A Helical Minibinder on a YCII-Related Domain: Reading an Interface One Side Chain at a Time

The site in this talk posed a mixed chemical problem. Its middle was greasy, with proline, leucine, alanine and phenylalanine side chains open to a partner. Its edges carried charge, both arginines and an aspartate, and strand and loop backbone lay exposed between them. A binder had to cover the greasy part while giving the polar groups suitable partners. The target was a bacterial YCII-related domain-containing protein, and the binder was an 82-residue minibinder. Every structure and every binding effect described here came out of a computer; nothing was measured at the bench.

Target sequence: MYVAIFFQDLPGTAARRQAVVSEHRKYMEARSSQVLAAGATFTDDGKAVKGGSYVISVASMEEARAFVDNDPFTKAGLRAFVTIQPWIKAVFDGQFNIPTDDSPLYASSVA

Starting binder: MKKILDKLEKIIHREQKKDYNSLDIRIAFLIFEKFYDISEAGLDEEYDEEDVVEEMMEKAKEILDDYVEKVAQEIKEELFSN

Modelled complex:
Amino acid sequence: MYVAIFFQDLPGTAARRQAVVSEHRKYMEARSSQVLAAGATFTDDGKAVKGGSYVISVASMEEARAFVDNDPFTKAGLRAFVTIQPWIKAVFDGQFNIPTDDSPLYASSVA
Amino acid sequence: MKKILDKLEKIIHREQKKDYNSLDIRIAFLIFEKFYDISEAGLDEEYDEEDVVEEMMEKAKEILDDYVEKVAQEIKEELFSN
């Protein structure tokens, strides 16, 4: 199943983030086969990180939580709050991924 | 101001062990942002009492609960009072 994850980070943690970014990069690289998308989010002027978002492939919501728990950024205390929700890959990278309009899942998942 | 920010961060991380997006976390984060902005503007006063943060958290929860109940009653009256 896919899971969408959104992070809001605590302000004033840029140095803390920098101190663990190499460990975080290794964590994500080792798990890249299950990561559909990942990226940082920024202030409107693009000068500071506000948090980030992931879309991952996991077997359960408990595995999605464990993915967040074990992230070096989480362990360093950067996250103020996290939203973790099941996600349907309706459209990705310009590709329409649900084959029929009469599917109950597609009818409820249209963005 | 550092003591207050540290206490709020500890509350956030403690509550994250239960739920990453609880009401307690959201309240603590809003309070954290406010005190962080005051500190960055150089307008902060020193607060030594850790109990102030716990009292603020409890008061914020009471106010929010009262507001939610008020709004829910108004919606209920609009939907079902024809």

In the starting model, binder helix 1 supplied E9, I12, H13 and Q16. E9 paired with target R16, I12 lay against target A80, and the side chains of H13 and Q16 hydrogen-bonded to target backbone. Y20, in the loop that follows, nestled among target R65, V68, D69, T74 and V82. Helix 2 brought I25, R26, F29, F32 and Y36 to a greasy strip running from target F81 to L10, P11 and G12. This design was the first baseline.

1. The first mutant carried the swap V68D, in a binder loop (the target has its own V68, a different residue). In silico it outperformed the baseline by a plain margin, and it became the new baseline. Neither valine nor aspartate held any lasting contact with the target, and R26 of the binder even lost its contact with target F81. The contacts therefore don't explain the gain. Aspartate suits water better than valine does, which may have helped the binder itself.

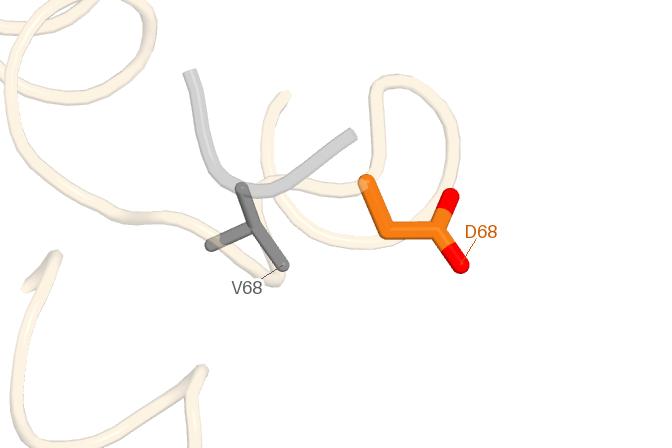
Close-up of V68D, with the old side chain in gray and the new one in orange; no target residue is close enough to be drawn. These views use one predicted model apiece and draw its polar contacts as dashes; the text goes by what most predictions agree on, which may be fewer bonds.

2. Next came K18F, near the end of binder helix 1. Predicted binding was far weaker, so the baseline stayed put. K18 had only grazed target R65, and with phenylalanine there the model no longer placed the binder with confidence. A plausible reason is that a greasy ring was a poor replacement for a charged, water-loving chain at a spot offering little to cover it.

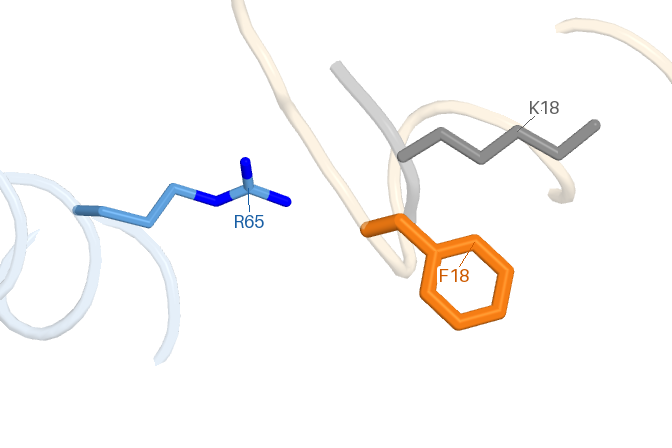
Close-up of K18F beside target R65, with the mutant laid onto the earlier design's pose.

3. The third mutant was Y20F, in the binder loop after helix 1. The modelled interface deteriorated badly, and the swap was dropped. Y20 had sat against target R65, V68, D69, T74 and V82, hydrogen-bonded to D69, and shared a backbone-to-backbone hydrogen bond with V82. With F20, no trustworthy placement was left. Phenylalanine keeps the ring but lacks the hydroxyl, so the lost bond to D69 was the likeliest cause.

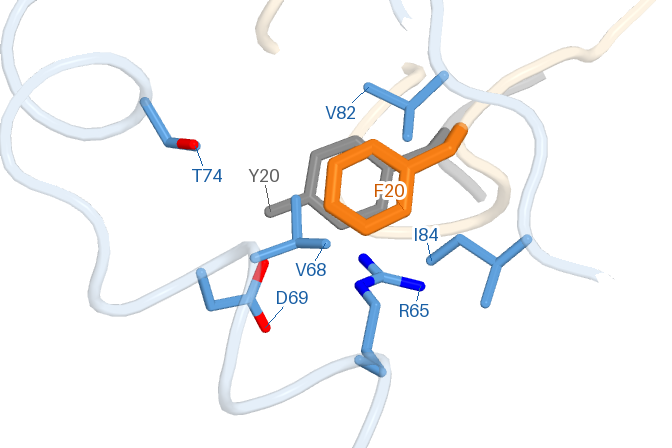
Close-up of Y20F, with target residues R65, V68, D69, T74, V82 and I84.

4. M56I changed a residue in binder helix 3. Predicted binding was essentially unchanged, and the baseline was kept. Neither methionine nor isoleucine had a lasting contact with the target. Trading one greasy side chain for another away from the interface would be expected to matter little.

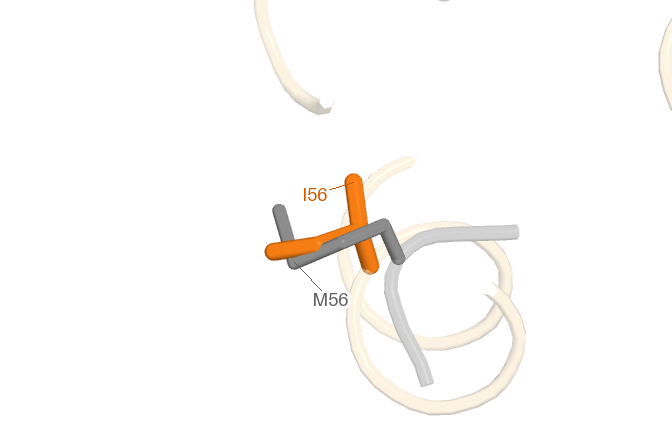
Close-up of M56I; no target residue is close enough to be drawn.

5. With F32V, in binder helix 2, the mutant was predicted to bind more weakly, by a plain margin, and was not carried forward. F32 had covered both target L10 and target P11; V32 reached only P11. The smaller side chain probably left L10 without its greasy partner.

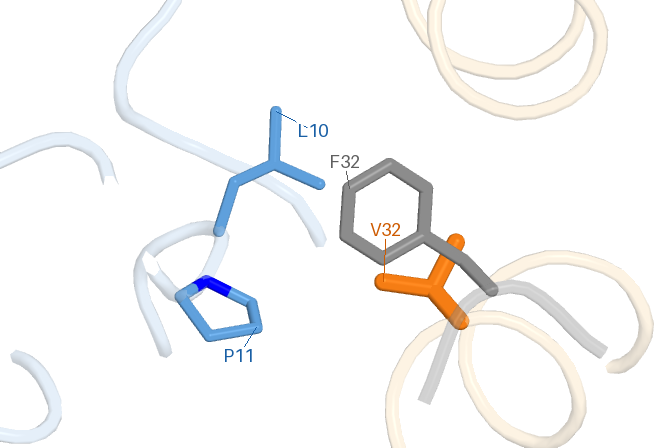
Close-up of F32V, with target residues L10 and P11.

6. The swap D19N sat in the binder loop, right beside Y20. The mutant was predicted to bind more tightly, a plain gain, and it became the new baseline, now holding V68D and D19N. This was a puzzle. D19 had lightly brushed target R65, and N19 had no lasting contact at all. Giving up a negative charge near an arginine would normally be expected to cost something, so the contacts leave this gain unexplained.

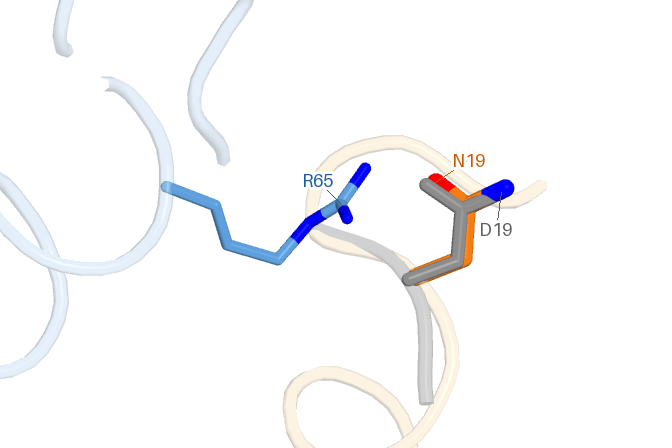
Close-up of D19N, with target residue R65.

7. Y36A cut a tyrosine in binder helix 2 down to a methyl group. This swap was predicted to diminish binding severely, and the baseline held. Y36 had lain across target P11 and G12, while A36 kept P11 only. Alanine was probably too small to cover this end of the site.

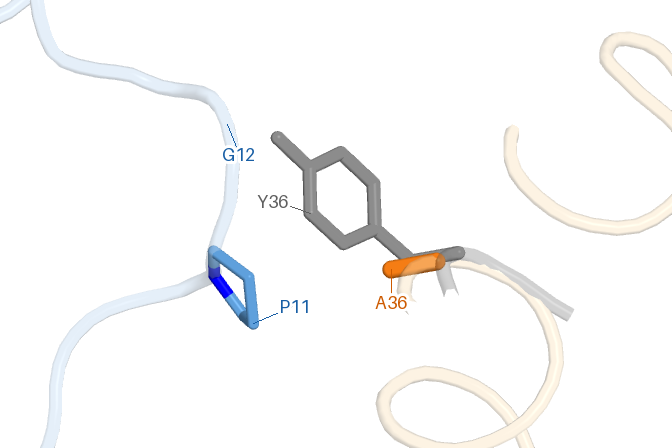
Close-up of Y36A, with target residues P11 and G12.

8. E9R reversed the charge at a position in binder helix 1. The mutant underperformed the baseline in silico, plainly though not drastically, and was set aside. E9 had formed a salt bridge with target R16 and rested on target L10. R9 had neither contact and placed one positive charge close to another, so repulsion was a likely part of the cost.

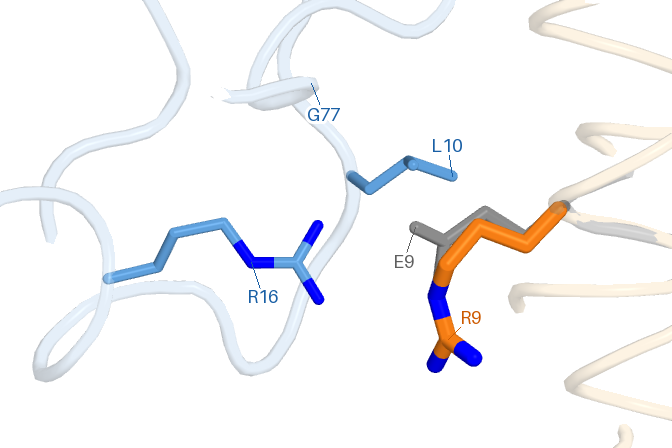
Close-up of E9R, with target residues L10, R16 and G77.

9. N21D swapped an amide for an acid in the binder loop, one residue after Y20. The modelled interface improved by a plain margin, and the new baseline carried V68D, D19N and N21D. The contact itself looked the same before and after, with the side chain resting on target F81. The new negative charge may have helped, but no charged partner appeared in the contacts, so that reading stays tentative.

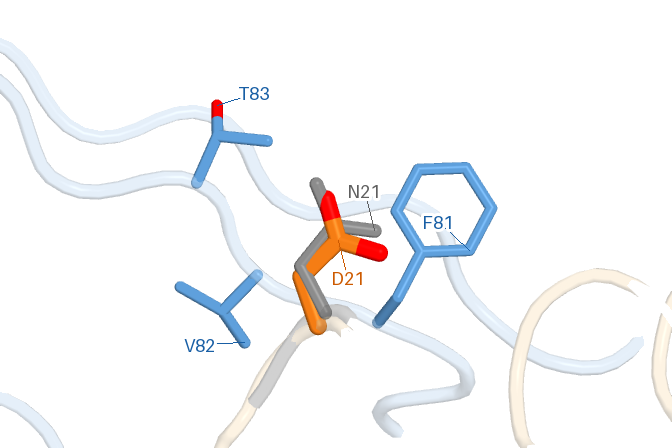
Close-up of N21D, with target residues F81, V82 and T83.

10. Y36W returned to the tyrosine of binder helix 2, this time with a larger aromatic. The mutant was predicted to bind far more weakly, and the baseline stayed. As with alanine, the contact with target P11 survived and the one with G12 was lost. The whole pose also shifted, and binder I25 came away from target F81. Tryptophan was perhaps too bulky here, so an aromatic ring alone was not enough.

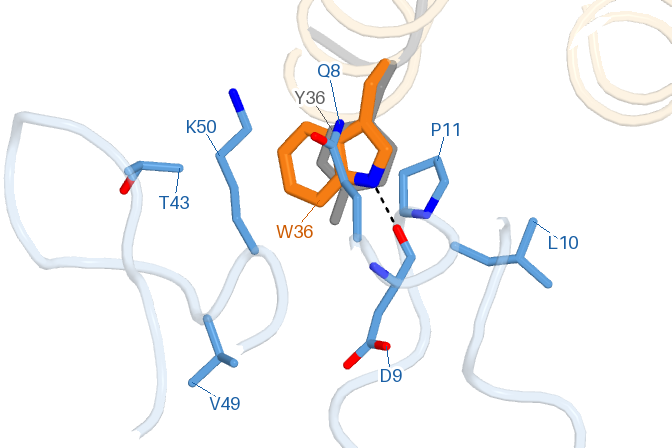
Close-up of Y36W, with the old binder laid onto the new pose and target residues Q8, D9, L10, P11, T43, V49 and K50.

11. Y20Q put a flexible amide in place of the loop tyrosine. Modelled binding fell sharply, and the swap was not kept. Q20 wasn't idle: it hydrogen-bonded to target R65 and to the backbone of I84, and it touched T83. Binder F29 also gained contacts with target L10 and P11. But the contacts with V68, D69, T74 and V82 were gone, including both of the tyrosine's hydrogen bonds. Glutamine is polar but has no ring, and the new contacts apparently didn't make up for that.

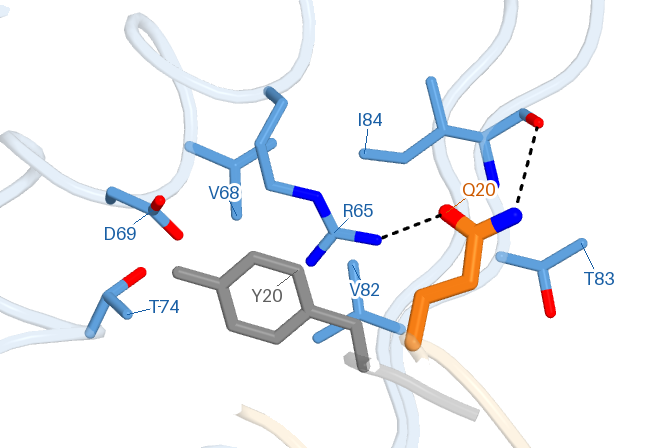
Close-up of Y20Q, with target residues R65, V68, D69, T74, V82, T83 and I84.

12. F29Y added a hydroxyl to a phenylalanine in binder helix 2. Predicted binding barely moved, so the baseline was retained. Both side chains lay against target Q8, A80 and F81, and Y29 added a hydrogen bond to Q8. Freeing a hydroxyl from water has a cost, which may have cancelled the value of the new bond.

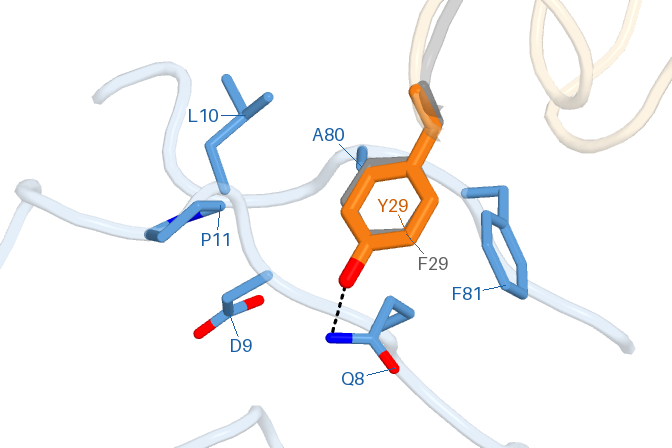
Close-up of F29Y, with target residues Q8, D9, L10, P11, A80 and F81.

13. F32I went back to the position where valine had been tried. The modelled interface deteriorated sharply, and F32 stayed. As with valine, the contact with target P11 remained and the one with L10 disappeared. Both replacements lack an aromatic ring, which seems to be what spanned the two residues. Why isoleucine, the larger of the two, fared worse isn't clear from the contacts.

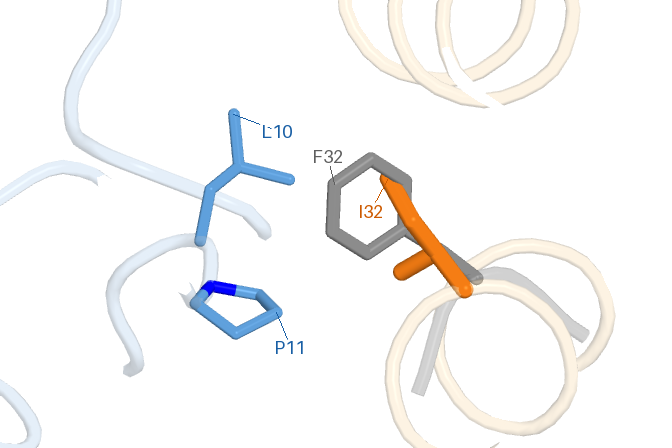
Close-up of F32I, with target residues L10 and P11.

14. R26Q removed a positive charge from binder helix 2. In silico the mutant fell far short of the baseline and was left behind. Q26 still lay against target F81, as R26 had, and the backbone of binder Q16 even gained a hydrogen bond to target R65. The contacts thus don't account for the loss, though the missing charge is a reasonable suspect.

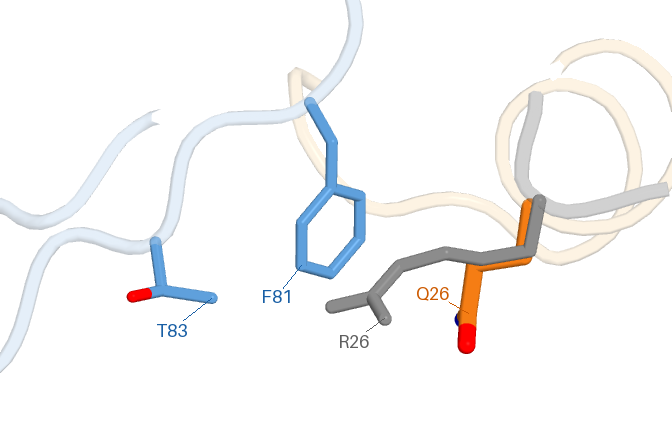
Close-up of R26Q, with target residues F81 and T83.

15. D21S tested the loop acid that had come in with N21D. Predicted binding was much weaker, and D21 was kept. Serine touched target F81 just as aspartate had. Asparagine and serine, both uncharged, each scored below aspartate, which fits a preference for negative charge here, although the contacts show no partner for it.

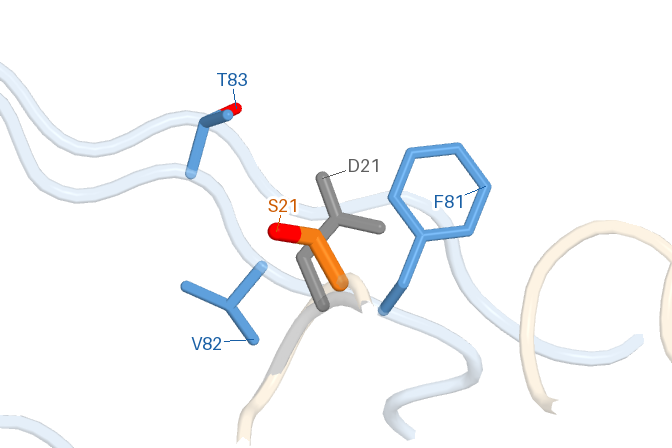
Close-up of D21S, with target residues F81, V82 and T83.

16. I12D placed an acid in the middle of binder helix 1's contact face. The swap was predicted to weaken binding greatly, and the baseline was unchanged. I12 had rested on target A80; with D12, the model could not settle on a reliable placement. A charged side chain was probably a poor match for a greasy neighbor.

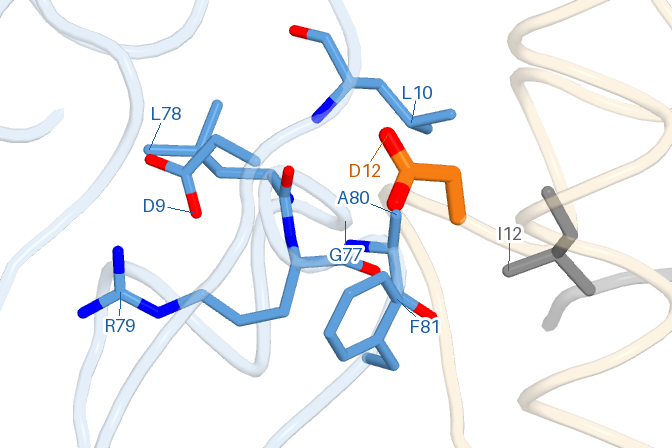
Close-up of I12D, with the mutant laid onto the earlier design's pose and target residues D9, L10, G77, L78, R79, A80 and F81.

The best design overall was therefore the baseline set at N21D, with the swaps V68D, D19N and N21D. It was predicted to bind far more tightly than the starting design, through a confidently modelled interface.

Final binder: MKKILDKLEKIIHREQKKNYDSLDIRIAFLIFEKFYDISEAGLDEEYDEEDVVEEMMEKAKEILDDYDEKVAQEIKEELFSN

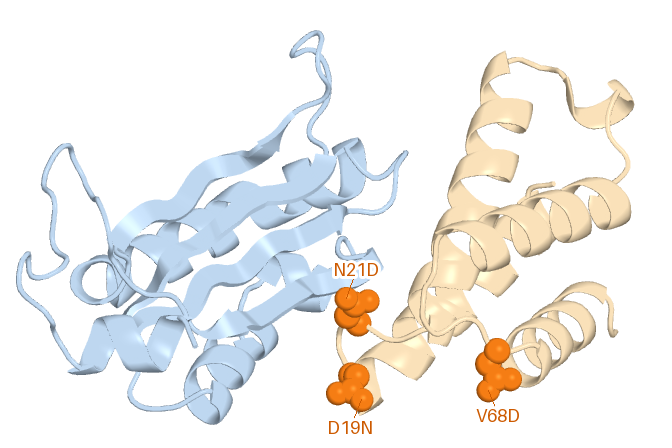
The whole final complex, with the target in pale blue, the binder in pale orange, and the side chains that differ from the start as orange spheres.

What did this target want from a binder? The predictions favored a tyrosine at binder position 20, with both its ring and its hydroxyl, set among target R65, V68, D69, T74 and V82. They favored phenylalanine at 32, to cover target L10 and P11 together, and tyrosine at 36, since both a smaller and a larger side chain lost target G12. Position 29 took phenylalanine or tyrosine equally well. On helix 1, they favored an acid at 9 to face target R16, and a greasy side chain at 12 against target A80.

Other preferences came with less explanation: aspartate at 21, arginine rather than glutamine at 26, asparagine rather than aspartate at 19, and aspartate rather than valine at 68, well away from the target. H13, Q16 and I25 also touched the target, but they were never varied, so their worth remains open. What the predictions advise against is positive charge near target R16, an acid against target A80, a greasy ring at 18, and trimming the aromatics that cover target L10, P11 and G12.